The starting design was a nanobody directed against a bacterial YlxR domain-containing protein. It sat with its framework face and parts of its three CDR loops against a target helix, while a stretch of CDR3 ran alongside a target strand.

Target sequence: MTVNSKNLPQRTCIACRQVRGKKALIRLVKTEKGIVEIDVLAKKPGRGAYLCPQKTCWESALRKDRLDYALRTRLRDDNRQALREYGRNLEES

Starting nanobody: EVQLLESGGGEVQPGGSLRLSCAASGFALSEYQSSWYRQAPGKQREWVSTINIRGYTSYAESVKGRFTISRDNAKNTLYLQMSSLRAEDTAVYYCARLEIIYSPSRLSASMVWGQGTLVTVKP

Predicted starting complex, target first:
Amino acid sequence: MTVNSKNLPQRTCIACRQVRGKKALIRLVKTEKGIVEIDVLAKKPGRGAYLCPQKTCWESALRKDRLDYALRTRLRDDNRQALREYGRNLEES
Amino acid sequence: EVQLLESGGGEVQPGGSLRLSCAASGFALSEYQSSWYRQAPGKQREWVSTINIRGYTSYAESVKGRFTISRDNAKNTLYLQMSSLRAEDTAVYYCARLEIIYSPSRLSASMVWGQGTLVTVKP
Repeated sequence: MTVNSKNLPQRTCIACRQVRGKKALIRLVKTEKGIVEIDVLAKKPGRGAYLCPQKTCWESALRKDRLDYALRTRLRDDNRQALREYGRNLEES
Repeated sequence: EVQLLESGGGEVQPGGSLRLSCAASGFALSEYQSSWYRQAPGKQREWVSTINIRGYTSYAESVKGRFTISRDNAKNTLYLQMSSLRAEDTAVYYCARLEIIYSPSRLSASMVWGQGTLVTVKP
């Protein structure tokens, strides 16, 4: 091991429960309008949930209410459907 | 104006085949992930199949081996070839495009929908 990572923030994927560097995960947040979006800069205030950029993790978190529970909100049907479709464009593993 | 127009629906016997078409206008299908969804009476709209920008396809378990999604970029048209049709495949079929909206700090995903085409598989 050649890099000391103790100063890098880490987060847990809500689907597979693996801990990774924050920049290796996608952060999702609920906006003021109640829509769940991807927080590209990971800077928005409020509760966030993190997912691996992998198809299986996205499918798992969005098929049921795992993401809803993590964000303490109910995703609107159109919002959930679009995020599930986004996940279908991600890598298999 | 971005539009998706489905066609090719109709009545078919069990075991039969249909090909659905989705003509896209206002954008190039080759630049977007596109998909088919369906909605049976009294049920929620469900995902059927997706083709991504790179041409990789995926299918709902209930249609694997029977349905094939494809895209003709020259005609700007998305297809769903359906075979071995069953009564439970009866639904309005919708073409959809994944829309990604970028802003400085966030990415929003939404769907653009066609108006649908009815497929009826006789009991």

On the helix, target Glu85 accepted hydrogen bonds from binder Gln33, Ser35, Tyr37 and Thr50. Binder Leu98, Ile100, Ala109 and Met111 covered the surface formed by target Ala82, Glu85 and Tyr86. Along the strand and its adjoining loop, binder Leu107 and Ser105 paired backbone to backbone with target Ile38 and Val40, respectively.

Residues are numbered sequentially along each chain, not by an antibody scheme. All structures and binding changes described here are computational predictions, not experimental observations.

## Mutant 1: positions 106 and 111

The CDR3 pair p.Arg106Ser + p.Met111Leu was predicted to boost binding greatly and became the best design so far. Arg106 had formed a salt bridge with target Glu37, but had also brought its positive charge near target Lys44. Serine held Glu37 through a hydrogen bond without that repulsion. Leu111 kept methionine's contacts with target Ala82 and Glu85 and added Gln81. Either mutation could explain the gain, which came although binder Ser35 lost its bond to Glu85 and binder Ser105 its contact with target Leu41.

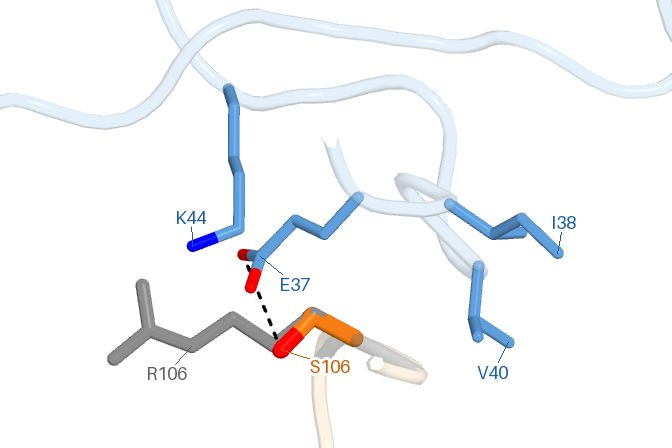
The site of p.Arg106Ser, with the old side chain gray, the new one orange, and target Glu37, Ile38, Val40 and Lys44 blue. Throughout, dashed lines are the polar contacts of just the one model drawn; a bond that most other predictions lack is treated as absent in the text.

## Mutant 2: position 58

Adding p.Ser58Gln in CDR2 boosted predicted binding, and the mutation was carried forward. Serine had made no lasting contact with the target. The longer glutamine hydrogen-bonded to target Lys55 and the backbone of Arg88, and also rested against Arg88. This extra reach probably outweighed the loss of contact between binder Gln33 and target Asn89.

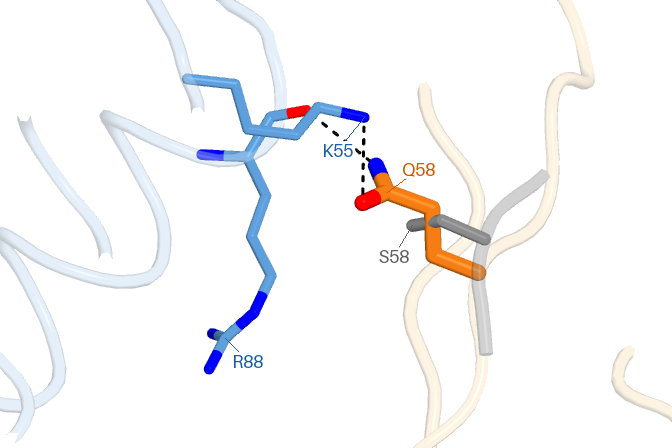
The mutation p.Ser58Gln beside target Lys55 and Arg88.

## Mutant 3: positions 106 and 107

Together, p.Ser106Val + p.Leu107Phe were predicted to diminish binding and were not kept. Val106 touched target Glu37, Ile38, Asp39 and Lys44, but had no hydroxyl to bond with Glu37. Phe107 preserved the backbone pairing and packing with Ile38 while trading target Tyr86 for Val40. A nonpolar group among charged residues or an oversized ring may have been responsible, but the pair did not separate these effects.

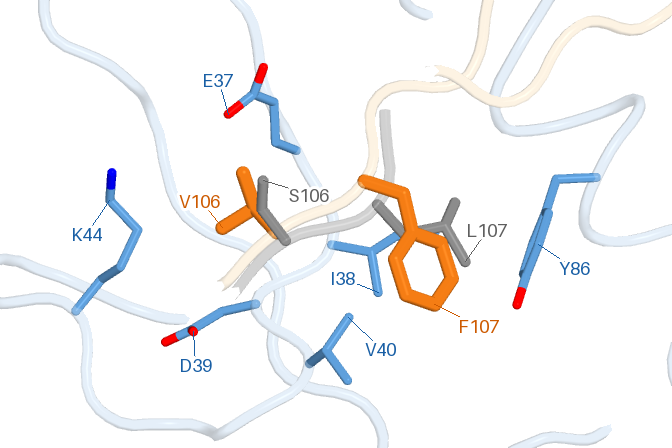
The pair p.Ser106Val + p.Leu107Phe with target Glu37, Ile38, Asp39, Val40, Lys44 and Tyr86.

## Mutant 4: position 106

On its own, p.Ser106Phe diminished predicted binding, so serine stayed. The ring still lay against target Glu37, but the hydrogen bond was gone, and added packing of binder Ser108 against Glu37 did not compensate. This charged patch appeared to suit a small hydrogen-bond donor better than hydrophobic bulk.

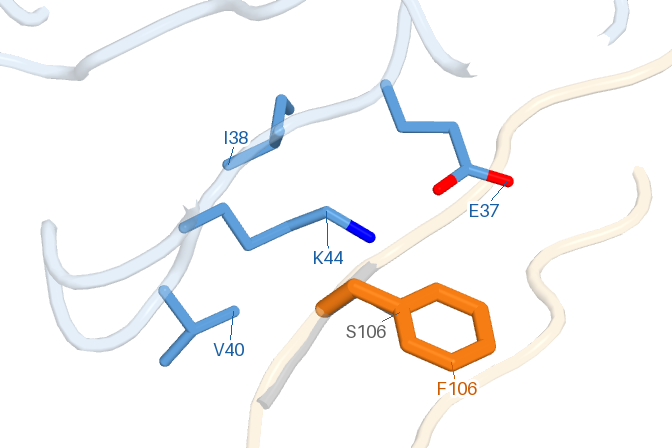
The mutation p.Ser106Phe near target Glu37, Ile38, Val40 and Lys44.

## Mutant 5: position 98

With p.Leu98Asn in CDR3, predicted binding was sharply diminished, and the mutant was dropped. Leucine had lain against target Glu85, whose side chain offers a nonpolar stem below its charged tip. The mutant could not be placed reliably on the target, so its contacts were unknown. Because asparagine is similar in size but polar, a need for hydrophobic cover here was a reasonable inference.

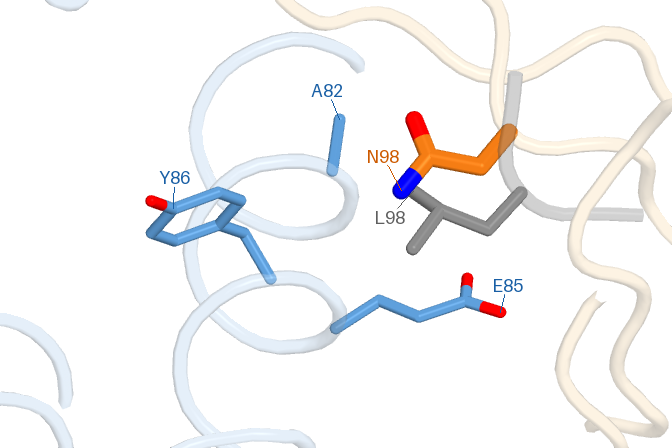
The site of p.Leu98Asn with target Ala82, Glu85 and Tyr86.

## Mutant 6: position 52

The CDR2 mutation p.Asn52Gln left predicted binding essentially unchanged and was not adopted. Asparagine had hydrogen-bonded to target Asn89. Glutamine, longer by a methylene, leaned on Asn89 and bonded to the backbone of target Arg88 instead, while binder Gln58 lost its bond to target Lys55. The gains and losses seemed to cancel.

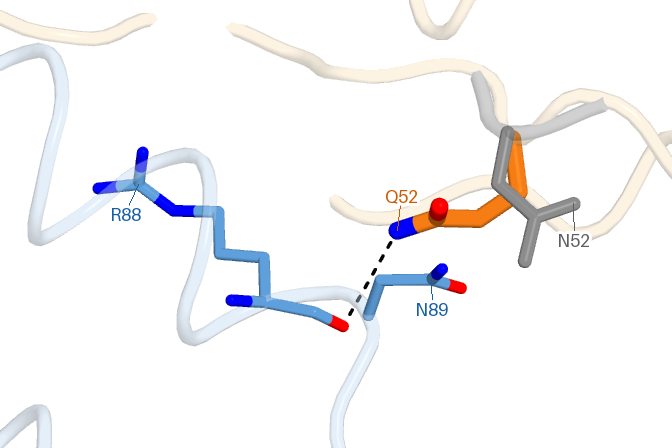
The mutation p.Asn52Gln beside target Arg88 and Asn89.

## Mutant 7: positions 33 and 104

Combining p.Gln33Leu + p.Pro104Val was predicted to diminish binding, and neither was retained. In CDR1, Gln33 had hydrogen-bonded to both the side chain and backbone of target Glu85, whereas leucine only rested against Glu85 and Asn89. In CDR3, proline had grazed target Val40 and Leu41, and valine merely brushed Leu41.

Binder Asn52 and Gln58 also lost their bonds to target Asn89 and Lys55, although binder Ser35 and Gln44 gained bonds to target Glu85 and Asp77. Removing the Gln33 amide seemed the likelier cause, but it was not tested alone.

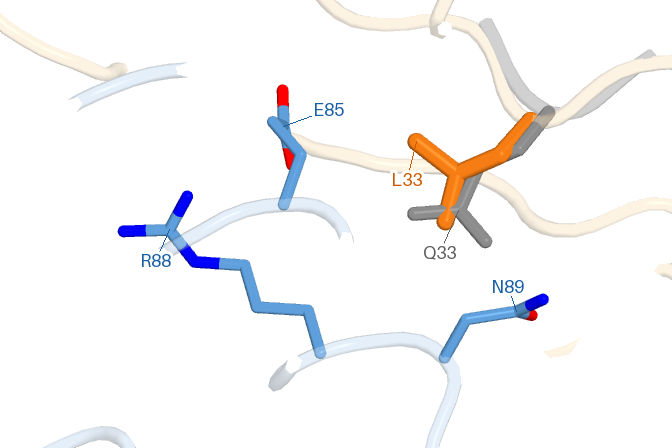
The mutation p.Gln33Leu with target Glu85, Arg88 and Asn89.

## Mutant 8: position 111

Introducing p.Leu111Asn greatly diminished predicted binding, so leucine remained. It had spanned target Gln81, Ala82 and Glu85 along the helix. No dependable binding arrangement emerged for the mutant. An amide is costly to strip of water unless it finds hydrogen-bond partners, which may have made it a poor substitute beside the methyl group of Ala82.

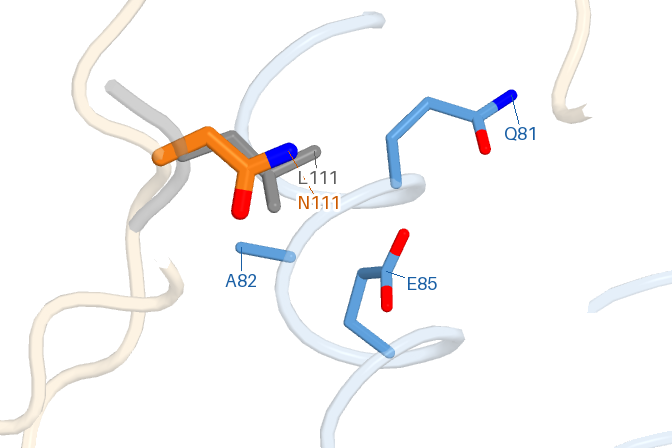
The site of p.Leu111Asn with target Gln81, Ala82 and Glu85.

## Mutant 9: positions 50 and 111

The double mutant p.Thr50His + p.Leu111Phe was predicted to diminish binding severely and was discarded. Thr50 in CDR2 had hydrogen-bonded to and packed against target Glu85, which binder Leu111 also touched. Rings at both positions may have crowded the helix, but the modelled complex was too uncertain to show this or to implicate either mutation alone.

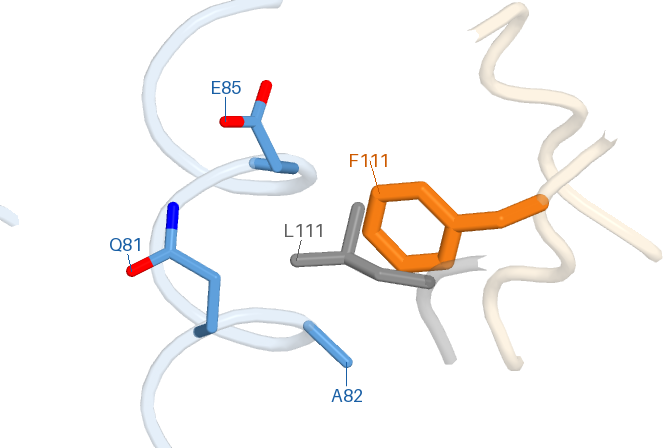
The mutation p.Leu111Phe with target Gln81, Ala82 and Glu85.

## Mutant 10: position 111

The isomer exchange p.Leu111Ile diminished predicted binding and was set aside. Isoleucine kept target Gln81 and Ala82 but no longer reached Glu85. Binder Thr50 also stopped packing against Glu85, and the backbone of binder Arg45 lost a bond to Gln81. New helix contacts from binder Ser35, Tyr37 and Leu98 did not make up the difference. Shape apparently mattered as well as hydrophobicity, since isoleucine branches closer to the backbone than leucine.

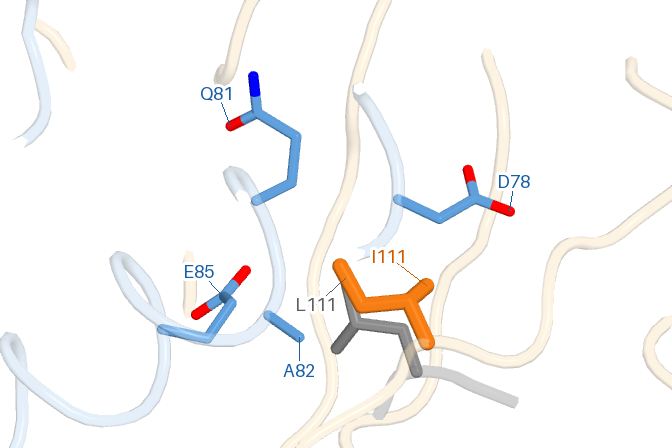
The mutation p.Leu111Ile near target Asp78, Gln81, Ala82 and Glu85.

## Mutant 11: position 50

For p.Thr50Tyr, the prediction was diminished binding, and threonine was kept. Tyrosine gave up target Glu85 to lie against target Arg88 and bond to its backbone. Binder Gln33 exchanged its bond to the Glu85 backbone for one to target Asn89, and binder Asn52 and Gln58 lost their bonds to target Asn89 and Lys55. Although binder Ser35 and Tyr37 gained contacts with Glu85, the large ring seemed to unsettle a polar network that threonine fitted.

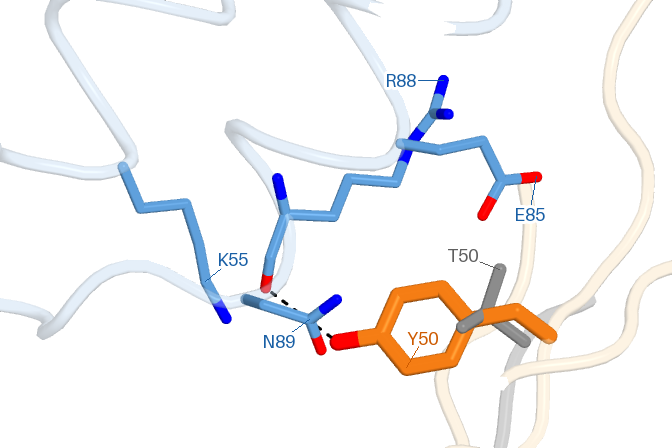
The mutation p.Thr50Tyr among target Lys55, Glu85, Arg88 and Asn89.

## Mutant 12: positions 104 and 106

The pair p.Pro104Tyr + p.Ser106Asp was predicted to diminish binding greatly and went no further. Tyr104 made no persistent contact where proline had skimmed the target loop. Asp106 formed a salt bridge with target Lys44, but replaced the hydrogen bond to target Glu37 with a negative charge close to both Glu37 and Asp39. Repulsion plausibly outweighed the salt bridge, though losing the rigid proline could also have loosened CDR3.

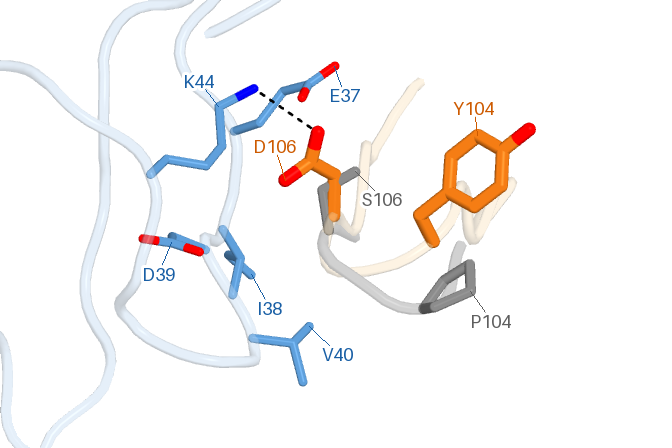
The pair p.Pro104Tyr + p.Ser106Asp with target Glu37, Ile38, Asp39, Val40 and Lys44.

## Mutant 13: position 100

After p.Ile100Ser in CDR3, predicted binding was heavily diminished, and the best design so far stood. Isoleucine had packed against target Tyr86. The mutant's position on the target remained uncertain, but a small polar serine would probably leave that aromatic ring poorly covered.

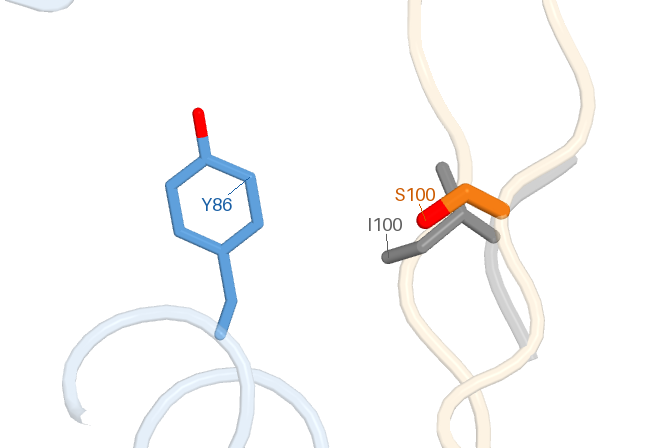
The site of p.Ile100Ser beside target Tyr86.

## Mutant 14: position 107

The isomer exchange p.Leu107Ile was predicted to boost binding and became the best design so far. Isoleucine preserved the backbone hydrogen bond and packing with target Ile38, and touched Val40 in place of Tyr86. Beta-branched residues favor extended backbones, which may have helped the pairing with the target strand. Phe107 had made the same exchange of partners in mutant 3, so contact with Val40 was not by itself a convincing explanation.

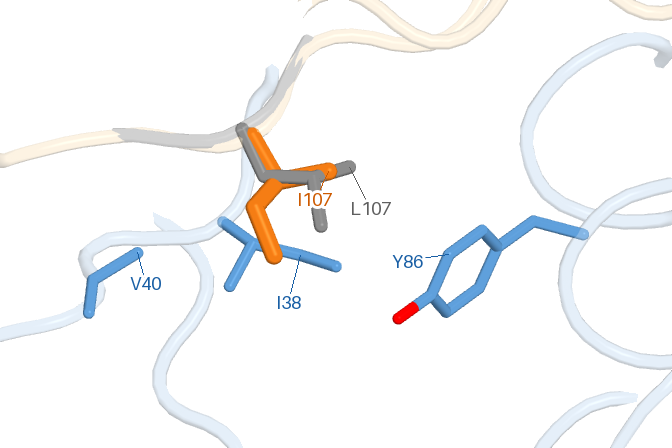
The mutation p.Leu107Ile with target Ile38, Val40 and Tyr86.

## Mutant 15: position 105

With p.Ser105Leu, predicted binding stayed about level, and serine was retained. Both residues made the same backbone hydrogen bond to target Val40, and leucine added no contact. This CDR3 position appeared to act through its main chain.

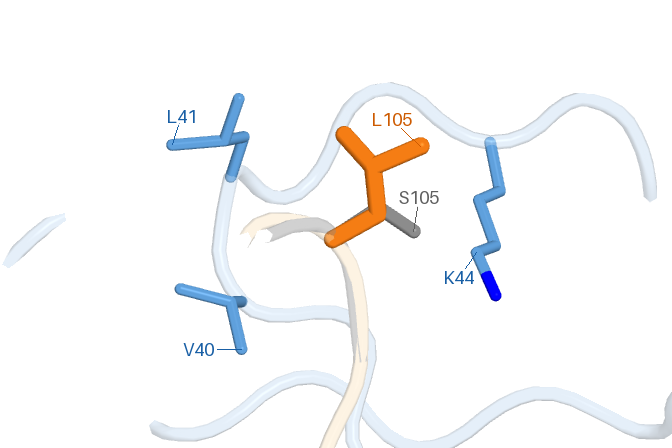
The mutation p.Ser105Leu near target Val40, Leu41 and Lys44.

## Mutant 16: positions 99 and 105

The CDR3 pair p.Glu99Asp + p.Ser105Ile made little difference to predicted binding and was not carried forward. Neither acid at position 99 engaged the target consistently. Ile105 kept the backbone bond to target Val40 and touched Lys44, while binder Leu98 gained contact with target Ala82. The extra contacts brought no evident net benefit.

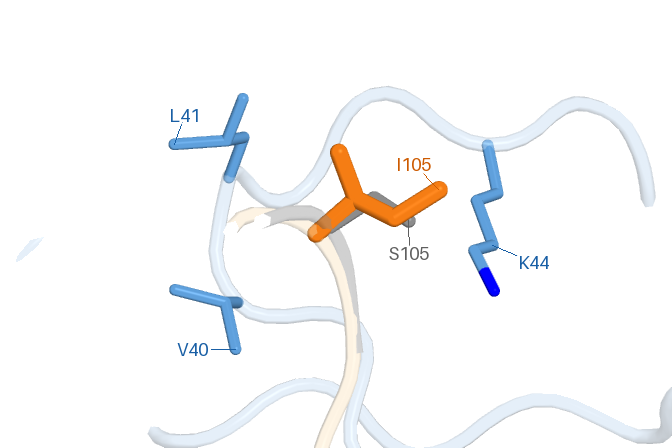
The mutation p.Ser105Ile near target Val40, Leu41 and Lys44.

## The resulting design and the target's preferences

Mutant 14 was the best overall, carrying p.Ser58Gln + p.Arg106Ser + p.Leu107Ile + p.Met111Leu. It was predicted to bind far better than the starting nanobody, and its interface was modelled with confidence.

Final nanobody: EVQLLESGGGEVQPGGSLRLSCAASGFALSEYQSSWYRQAPGKQREWVSTINIRGYTQYAESVKGRFTISRDNAKNTLYLQMSSLRAEDTAVYYCARLEIIYSPSSISASLVWGQGTLVTVKP

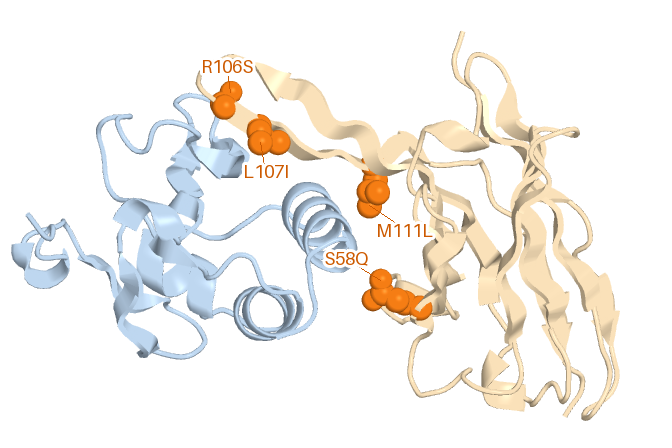
The final complex, with the target pale blue, the binder pale orange and the side chains that differ from the start as orange spheres.

Against the target helix, the predictions favored aliphatic side chains at binder positions 98, 100 and 111, covering target Gln81, Ala82, Glu85 and Tyr86, with leucine preferred to isoleucine at 111. Beside these, the favored designs kept binder Gln33, Tyr37 and a compact Thr50 as hydrogen-bond donors to Glu85. Glutamine at binder position 58 extended the interface to target Lys55 and the Arg88 backbone, and either amide served at position 52.

Along the target strand, the predictions favored backbone pairing through binder positions 105 and 107. Position 105 tolerated different side chains, 107 did best with isoleucine, and 106 did best with a small, neutral serine next to target Glu37. The predictions argued against small polar replacements at 98, 100 or 111, bulky rings at 50 or 106 and, less certainly because the mutations came in pairs, a charge at 106 or a nonpolar residue at 33.